User: Here is the target, a bacterial DUF2384 domain-containing protein: MATLAPEAADRGAVLTAAVARIADLWQWNNGRLGQVLGLSPATVSRLRHGQARLDPASKSFEAGQFLLRLFRSLDALLGSDDDAARRWLEADNLDLGGKPIDHVGTMRGLMGLCDYVDAWRARV
And here is the starting minibinder: MSDREEFRDLLDFVEYLFREAVRKGDEDGLEEAISLISKLSSYADSPEAPEALEEFDRFIEEYLQ

Predicted structure:
Amino acid sequence: MATLAPEAADRGAVLTAAVARIADLWQWNNGRLGQVLGLSPATVSRLRHGQARLDPASKSFEAGQFLLRLFRSLDALLGSDDDAARRWLEADNLDLGGKPIDHVGTMRGLMGLCDYVDAWRARV
Amino acid sequence: MSDREEFRDLLDFVEYLFREAVRKGDEDGLEEAISLISKLSSYADSPEAPEALEEFDRFIEEYLQ
Repeated sequence: MATLAPEAADRGAVLTAAVARIADLWQWNNGRLGQVLGLSPATVSRLRHGQARLDPASKSFEAGQFLLRLFRSLDALLGSDDDAARRWLEADNLDLGGKPIDHVGTMRGLMGLCDYVDAWRARV
Repeated sequence: MSDREEFRDLLDFVEYLFREAVRKGDEDGLEEAISLISKLSSYADSPEAPEALEEFDRFIEEYLQ
């Protein structure tokens, strides 16, 4: 018995699942994820419960793409240790002049973190 | 961000979920990862997607033996 209806990629749904899972793994509340995505905590709650999805044409989707990139870069640097990644984000970092997590609320800050982590990966 | 970069980032994330689920013995996590990889197959328009997905499928089969 075969399904005849091909399914096109749902980029919004896939990225929404990824960022929601990242927020769970890093133990972020809806306020923190909302700061990254530029969305209210109520909207974030709906995203995390599968009741909404990011619109691929939105700035929130773009922020989600870079959040995913940051997760991938930290995962590569820290050896898939989510506790270490959480601690890294919350610890004072002299190179960044403060805590890395304080940079995730702007696109420039999020992209800068991705670049910073990638530079460390290149030294190993 | 390009569609190719997005696809690679998503694939790497799903691989991470799968490896962690295996390490933890988390069967619900395994099903989540397999479900997400099936959705990524709709990126078939990327010239690199078929090979990357086949490589990941072989990786999954090795873990499920």
Where do they meet?

Reply: The binder's first two helices lie against a mostly helical face of the target, where nonpolar V14, L15, A18, I22, L68 and F71 mix with charged R11, R21, R69, R72, D75 and D82. All structures and outcomes here are computed, with no experiment to confirm them.

User: What happens if the binder gets E5R, L10H, L17I and E20K?

Reply: It becomes a far poorer predicted binder, with no reliable placement on the target. Binder L10 normally nestles against target V14, L15 and L68, where polar histidine may fit badly, though any of these mutations could contribute.

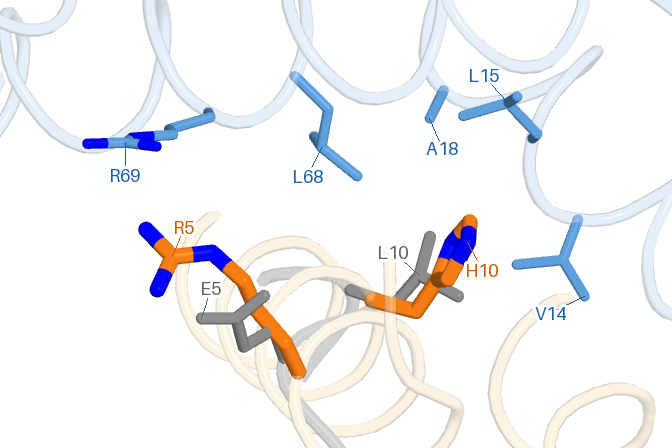
L10H and E5R near target V14, L15, L68 and R69, with old side chains gray, new ones orange and target residues blue. Each close-up shows one of several predicted models, with close polar atoms joined by dashes; the discussion ignores those that don't recur across predictions.

User: And E5A with L10K?

Reply: The pair is predicted to be strongly deleterious, and the binding mode again becomes uncertain. Binder E5 only grazes target R69, so the likelier cause is lysine's charge entering the nonpolar patch around position 10.

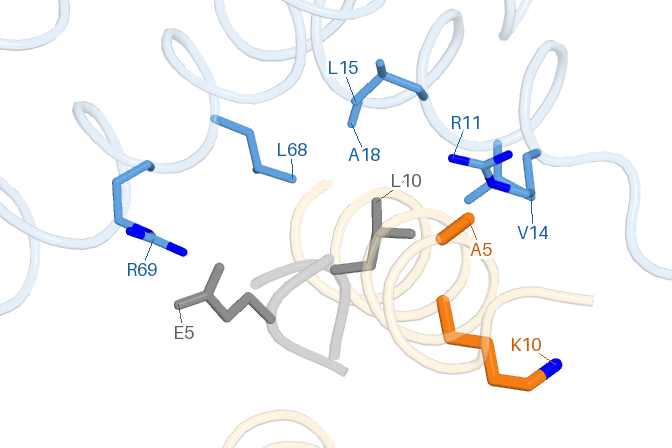
L10K and E5A, overlaid on the earlier pose, near target V14, L15, L68 and R69.

User: How about Y16K, L36M, S42T and E54R?

Reply: This variant is a better predicted binder and becomes the running best. Binder K16 gives up tyrosine's contact with target L25 but still lies against F71, while forming salt bridges to D75 and D82 and hydrogen bonds to S80. A long, positively tipped side chain plausibly suits that acidic corner. Binder M36 settles against target A17 and A18, T42 meets target D10, and R54 makes no lasting contact. The mutations share the credit.

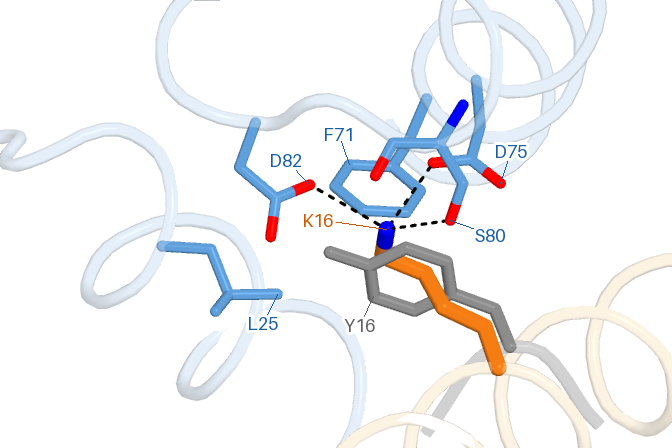
Y16K beside target F71, D75, S80 and D82.

User: Building on that, what do M1D, E6R, L10S and T42N do?

Reply: They are predicted to weaken binding greatly, leaving no dependable pose. Binder E6 ordinarily pairs with target R11, touches F61 and hydrogen-bonds to Q65. Arginine there may repel R11, while serine at binder position 10 would leave the nonpolar patch poorly covered.

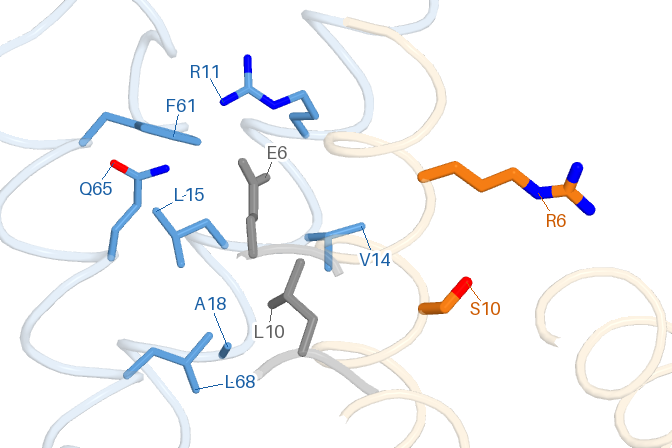
L10S and E6R, overlaid on the earlier pose, near target R11, V14, F61 and L68.

User: What about L17M with E32K?

Reply: The result is a much poorer predicted binder that cannot be placed confidently. Both original residues meet target R21, L17 by packing and E32 through a salt bridge. Lysine probably turns that attraction into repulsion, although methionine may also matter.

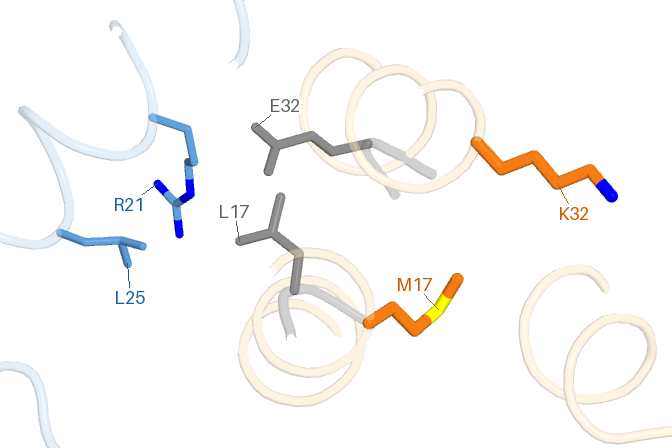
L17M and E32K near target R21 and L25.

User: Suppose K16Y, M36L and T42S restore those starting residues?

Reply: That is predicted to be deleterious. Binder Y16 regains target L25 and hydrogen-bonds to D82, but the salt bridges disappear. Binder L36 touches target V14 in place of A18, and S42 scarcely reaches target D10. Since R54 stays, the earlier gain seems to come from within this trio.

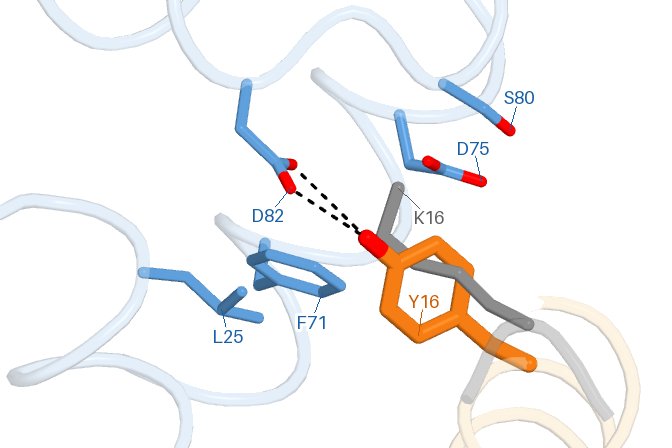
K16Y near target L25, F71, D75 and D82.

User: How does E5R with L10I compare?

Reply: It is predicted to be neutral, so the running best stays. Binder I10 keeps target V14 and L68 while losing L15, which suggests another branched, nonpolar residue can serve. Binder R5 rests against target R69 despite their like charges, and binder D3 gains a salt bridge to target R11.

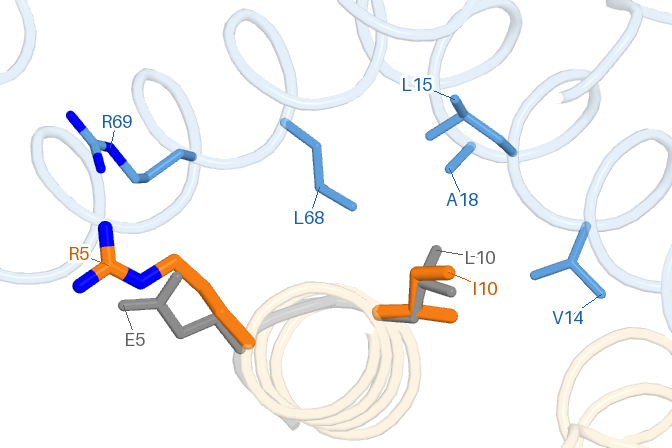
L10I and E5R near target V14, L15, L68 and R69.

User: And E6R together with F13I?

Reply: Predicted binding weakens sharply, and no convincing complex emerges. Binder F13 spans target A18, R21, I22, L68 and F71, a space isoleucine may be too small to fill. The charge reversal facing target R11 could equally be responsible.

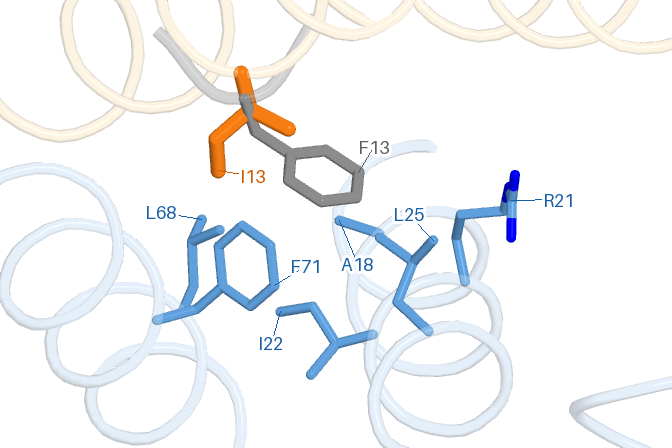
F13I, overlaid on the earlier pose, among target A18, R21, I22, L68 and F71.

User: What comes of M1E, E5R and F13T?

Reply: This is a far poorer predicted binder, with an unresolved position on the target. Having been tolerated before, E5R is the weakest suspect. Small, polar threonine probably cannot replace the phenyl ring, and glutamate may disturb binder M1's packing against target Q65, F66 and R69.

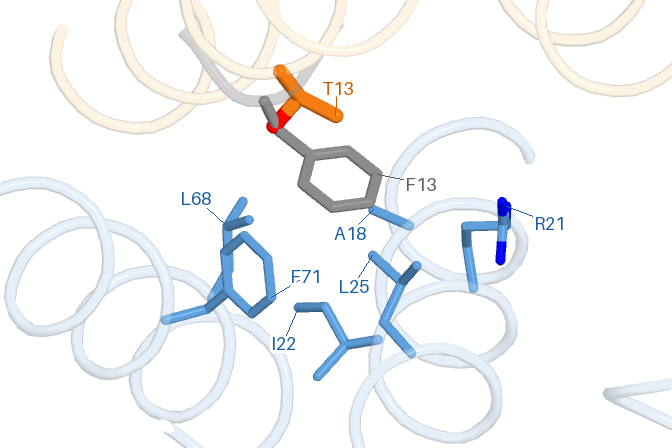
F13T, overlaid on the earlier pose, near target A18, I22, L68 and F71.

User: What do R8L, L10I, E20H and M36Y give?

Reply: They are predicted to be highly deleterious, and the pose becomes unreliable. L10I is tolerated elsewhere, and binder R8 only brushes target R72. Bulky tyrosine might crowd target A17 and A18, but the contacts do not settle the cause.

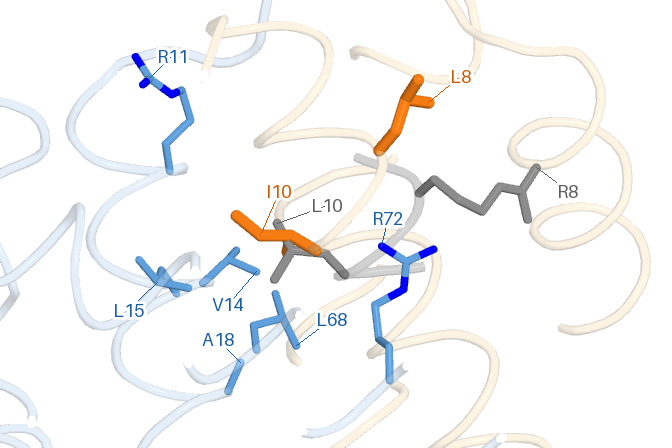
L10I and R8L near target V14, L15, L68 and R72.

User: Then E6R with M36L?

Reply: Together they are predicted to weaken binding severely, with no trustworthy arrangement left. The earlier variant containing M36L still docks, so suspicion falls on E6R, which replaces the salt bridge to target R11 with like charges.

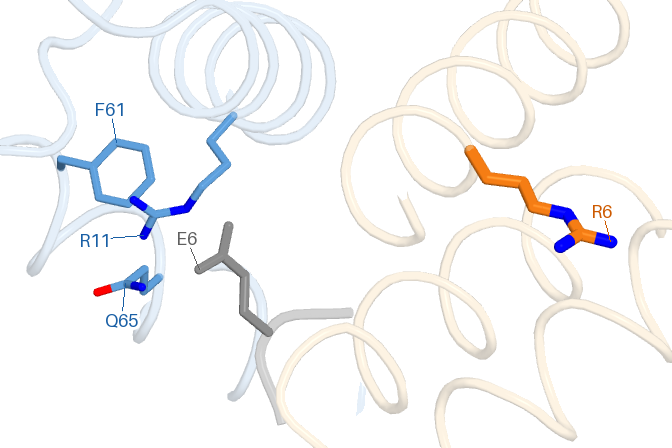
E6R, overlaid on the earlier pose, near target R11, F61 and Q65.

User: How do E5R, E6T and D12E fare?

Reply: They make a much poorer predicted binder, again lacking a clear pose. Threonine is short and uncharged, so it cannot reproduce binder E6's salt bridge to target R11. D12E keeps its charge, but the extra length might upset its pairing with target R72.

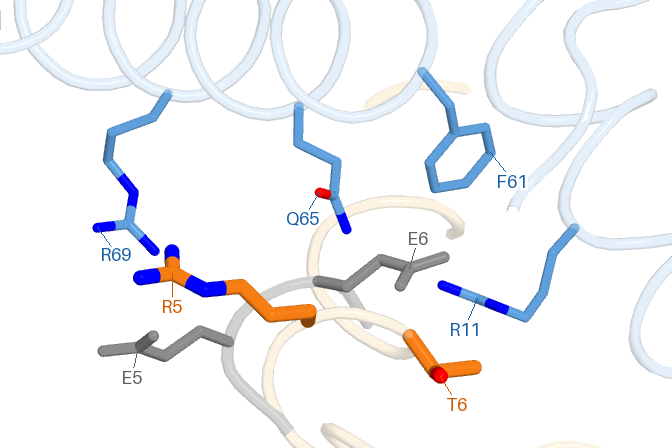
E6T and E5R, overlaid on the earlier pose, near target R11, F61, Q65 and R69.

User: What about D9M and E20M?

Reply: These are predicted to strengthen binding, and the variant becomes the running best. Binder M9 forfeits salt bridges to target R69 and R72 but still lies against both and against L68, perhaps suiting the arginines' nonpolar stems. Binder M20 lightly touches target L25 and removes a negative charge beside target D82. Either mutation could drive the gain.

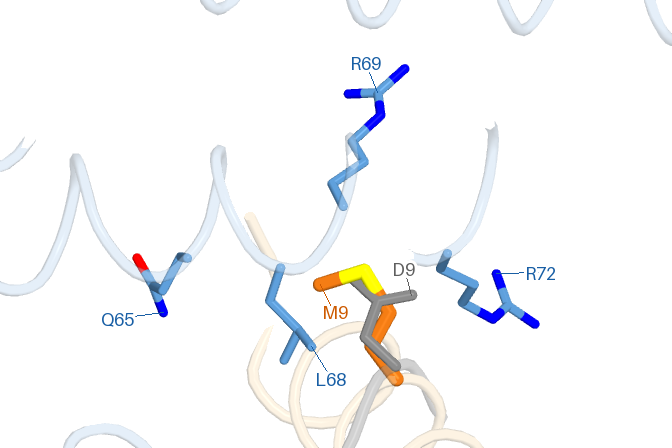
D9M beside target L68, R69 and R72.

User: From there, what do E32Q, L40M and F56L do?

Reply: They are predicted to be beneficial and are carried forward. Binder Q32 loses the salt bridge to target R21, so that pairing appears dispensable. Binder M40 keeps leucine's contact with target V14, and L56 has no steady target partner. Binder K39 and Y43 newly reach target D10, with Y43 also meeting E7, so helix 2 may sit more snugly.

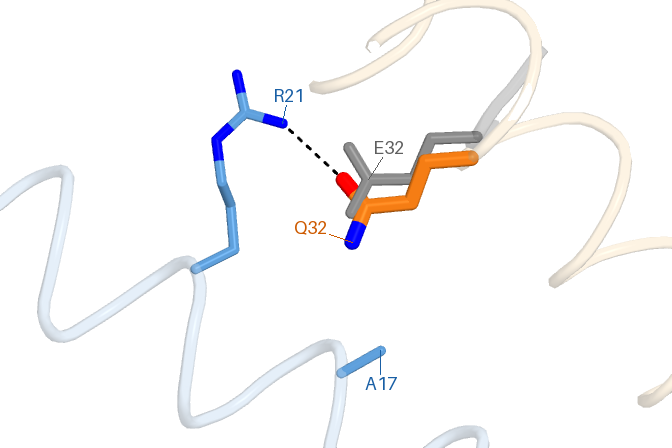
E32Q near target A17 and R21.

User: And E6Q, K16M, Q32D and Y43F?

Reply: That gives a far poorer predicted binder. Binder Q6 keeps its hydrogen bond to target Q65 but loses R11 and F61. Binder M16 still covers target F71 and D75 without lysine's salt bridges or hydrogen bonds. Binder D32 hardly touches target R21, and F43 loses target E7. New salt bridges, from binder K24 to target D82 and binder D26 to target R21, apparently cannot compensate.

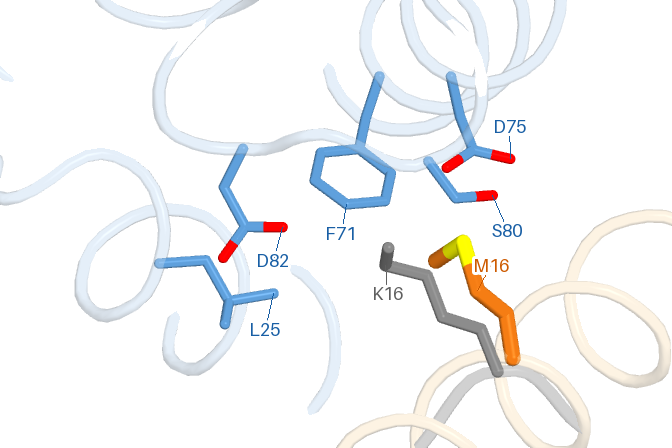
K16M near target F71, D75, S80 and D82.

User: What happens with M1I, D3L and I34R?

Reply: They are predicted to weaken binding. Binder L3 still touches target R11 but cannot form aspartate's salt bridge, a plausible cost. Binder I1 trades target R69 for F66, and R34 makes no stable target contact. Binder T42 also loses its hydrogen bond to target D10, and Y43 withdraws from target E7 and D10.

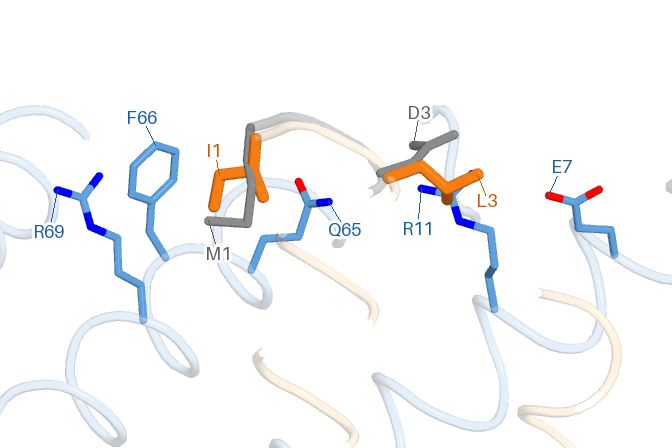
M1I and D3L near target R11, Q65, F66 and R69.

User: What if M9D, K16Y, M20E and M36L go in together?

Reply: These reversions are predicted to be strongly deleterious. Binder D9 recovers its salt bridges to target R69 and R72, but Y16 lacks lysine's bridges to target D75 and D82. Binder E20 loses target L25, and L36 shifts from target A17 and A18 to V14. Binder K39 and M40 also shed contacts, suggesting a looser helix 2.

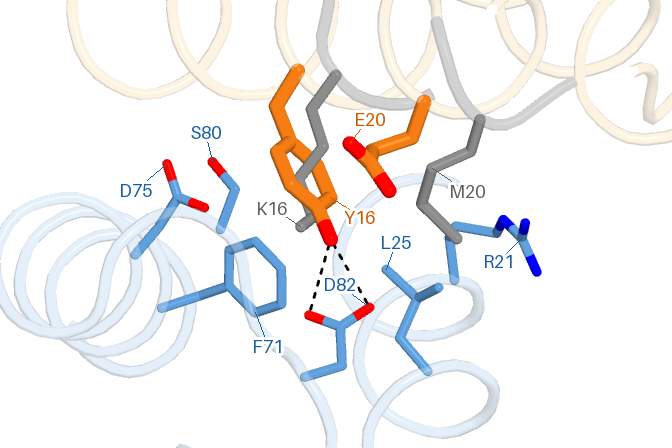
K16Y and M20E near target L25, F71, D75 and D82.

User: Which design comes out best, and what does this target want?

Reply: The best carries D9M, Y16K, E20M, E32Q, L36M, L40M, S42T, E54R and F56L. It is a far better predicted binder than the start, with a confidently modelled interface: MSDREEFRMLLDFVEKLFRMAVRKGDEDGLEQAISMISKMSTYADSPEAPEALRELDRFIEEYLQ

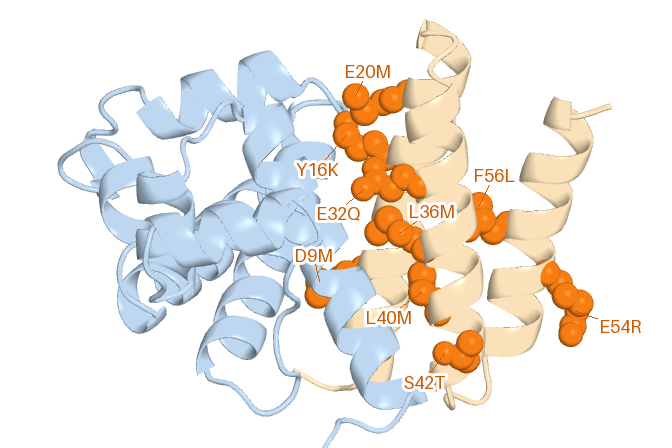
The final complex, with the target pale blue, the binder pale orange and side chains that differ from the start as orange spheres.

The predictions favor a nonpolar center on the binder: leucine or isoleucine at 10 against target V14 and L68, and phenylalanine at 13 between target A18, I22 and F71. Around it they favor matched charges, with binder E6 and D3 facing target R11, D12 facing R72, and K16 reaching D75 and D82. Methionines at binder positions 9, 20, 36 and 40 add packing, while binder K39, T42 and Y43 gather around target D10.

They disfavor polar residues at binder position 10, smaller ones at 13, losing the charge at 6 or 16, and lysine at 32 opposite target R21. Because these mutations are made in groups, each preference remains an inference.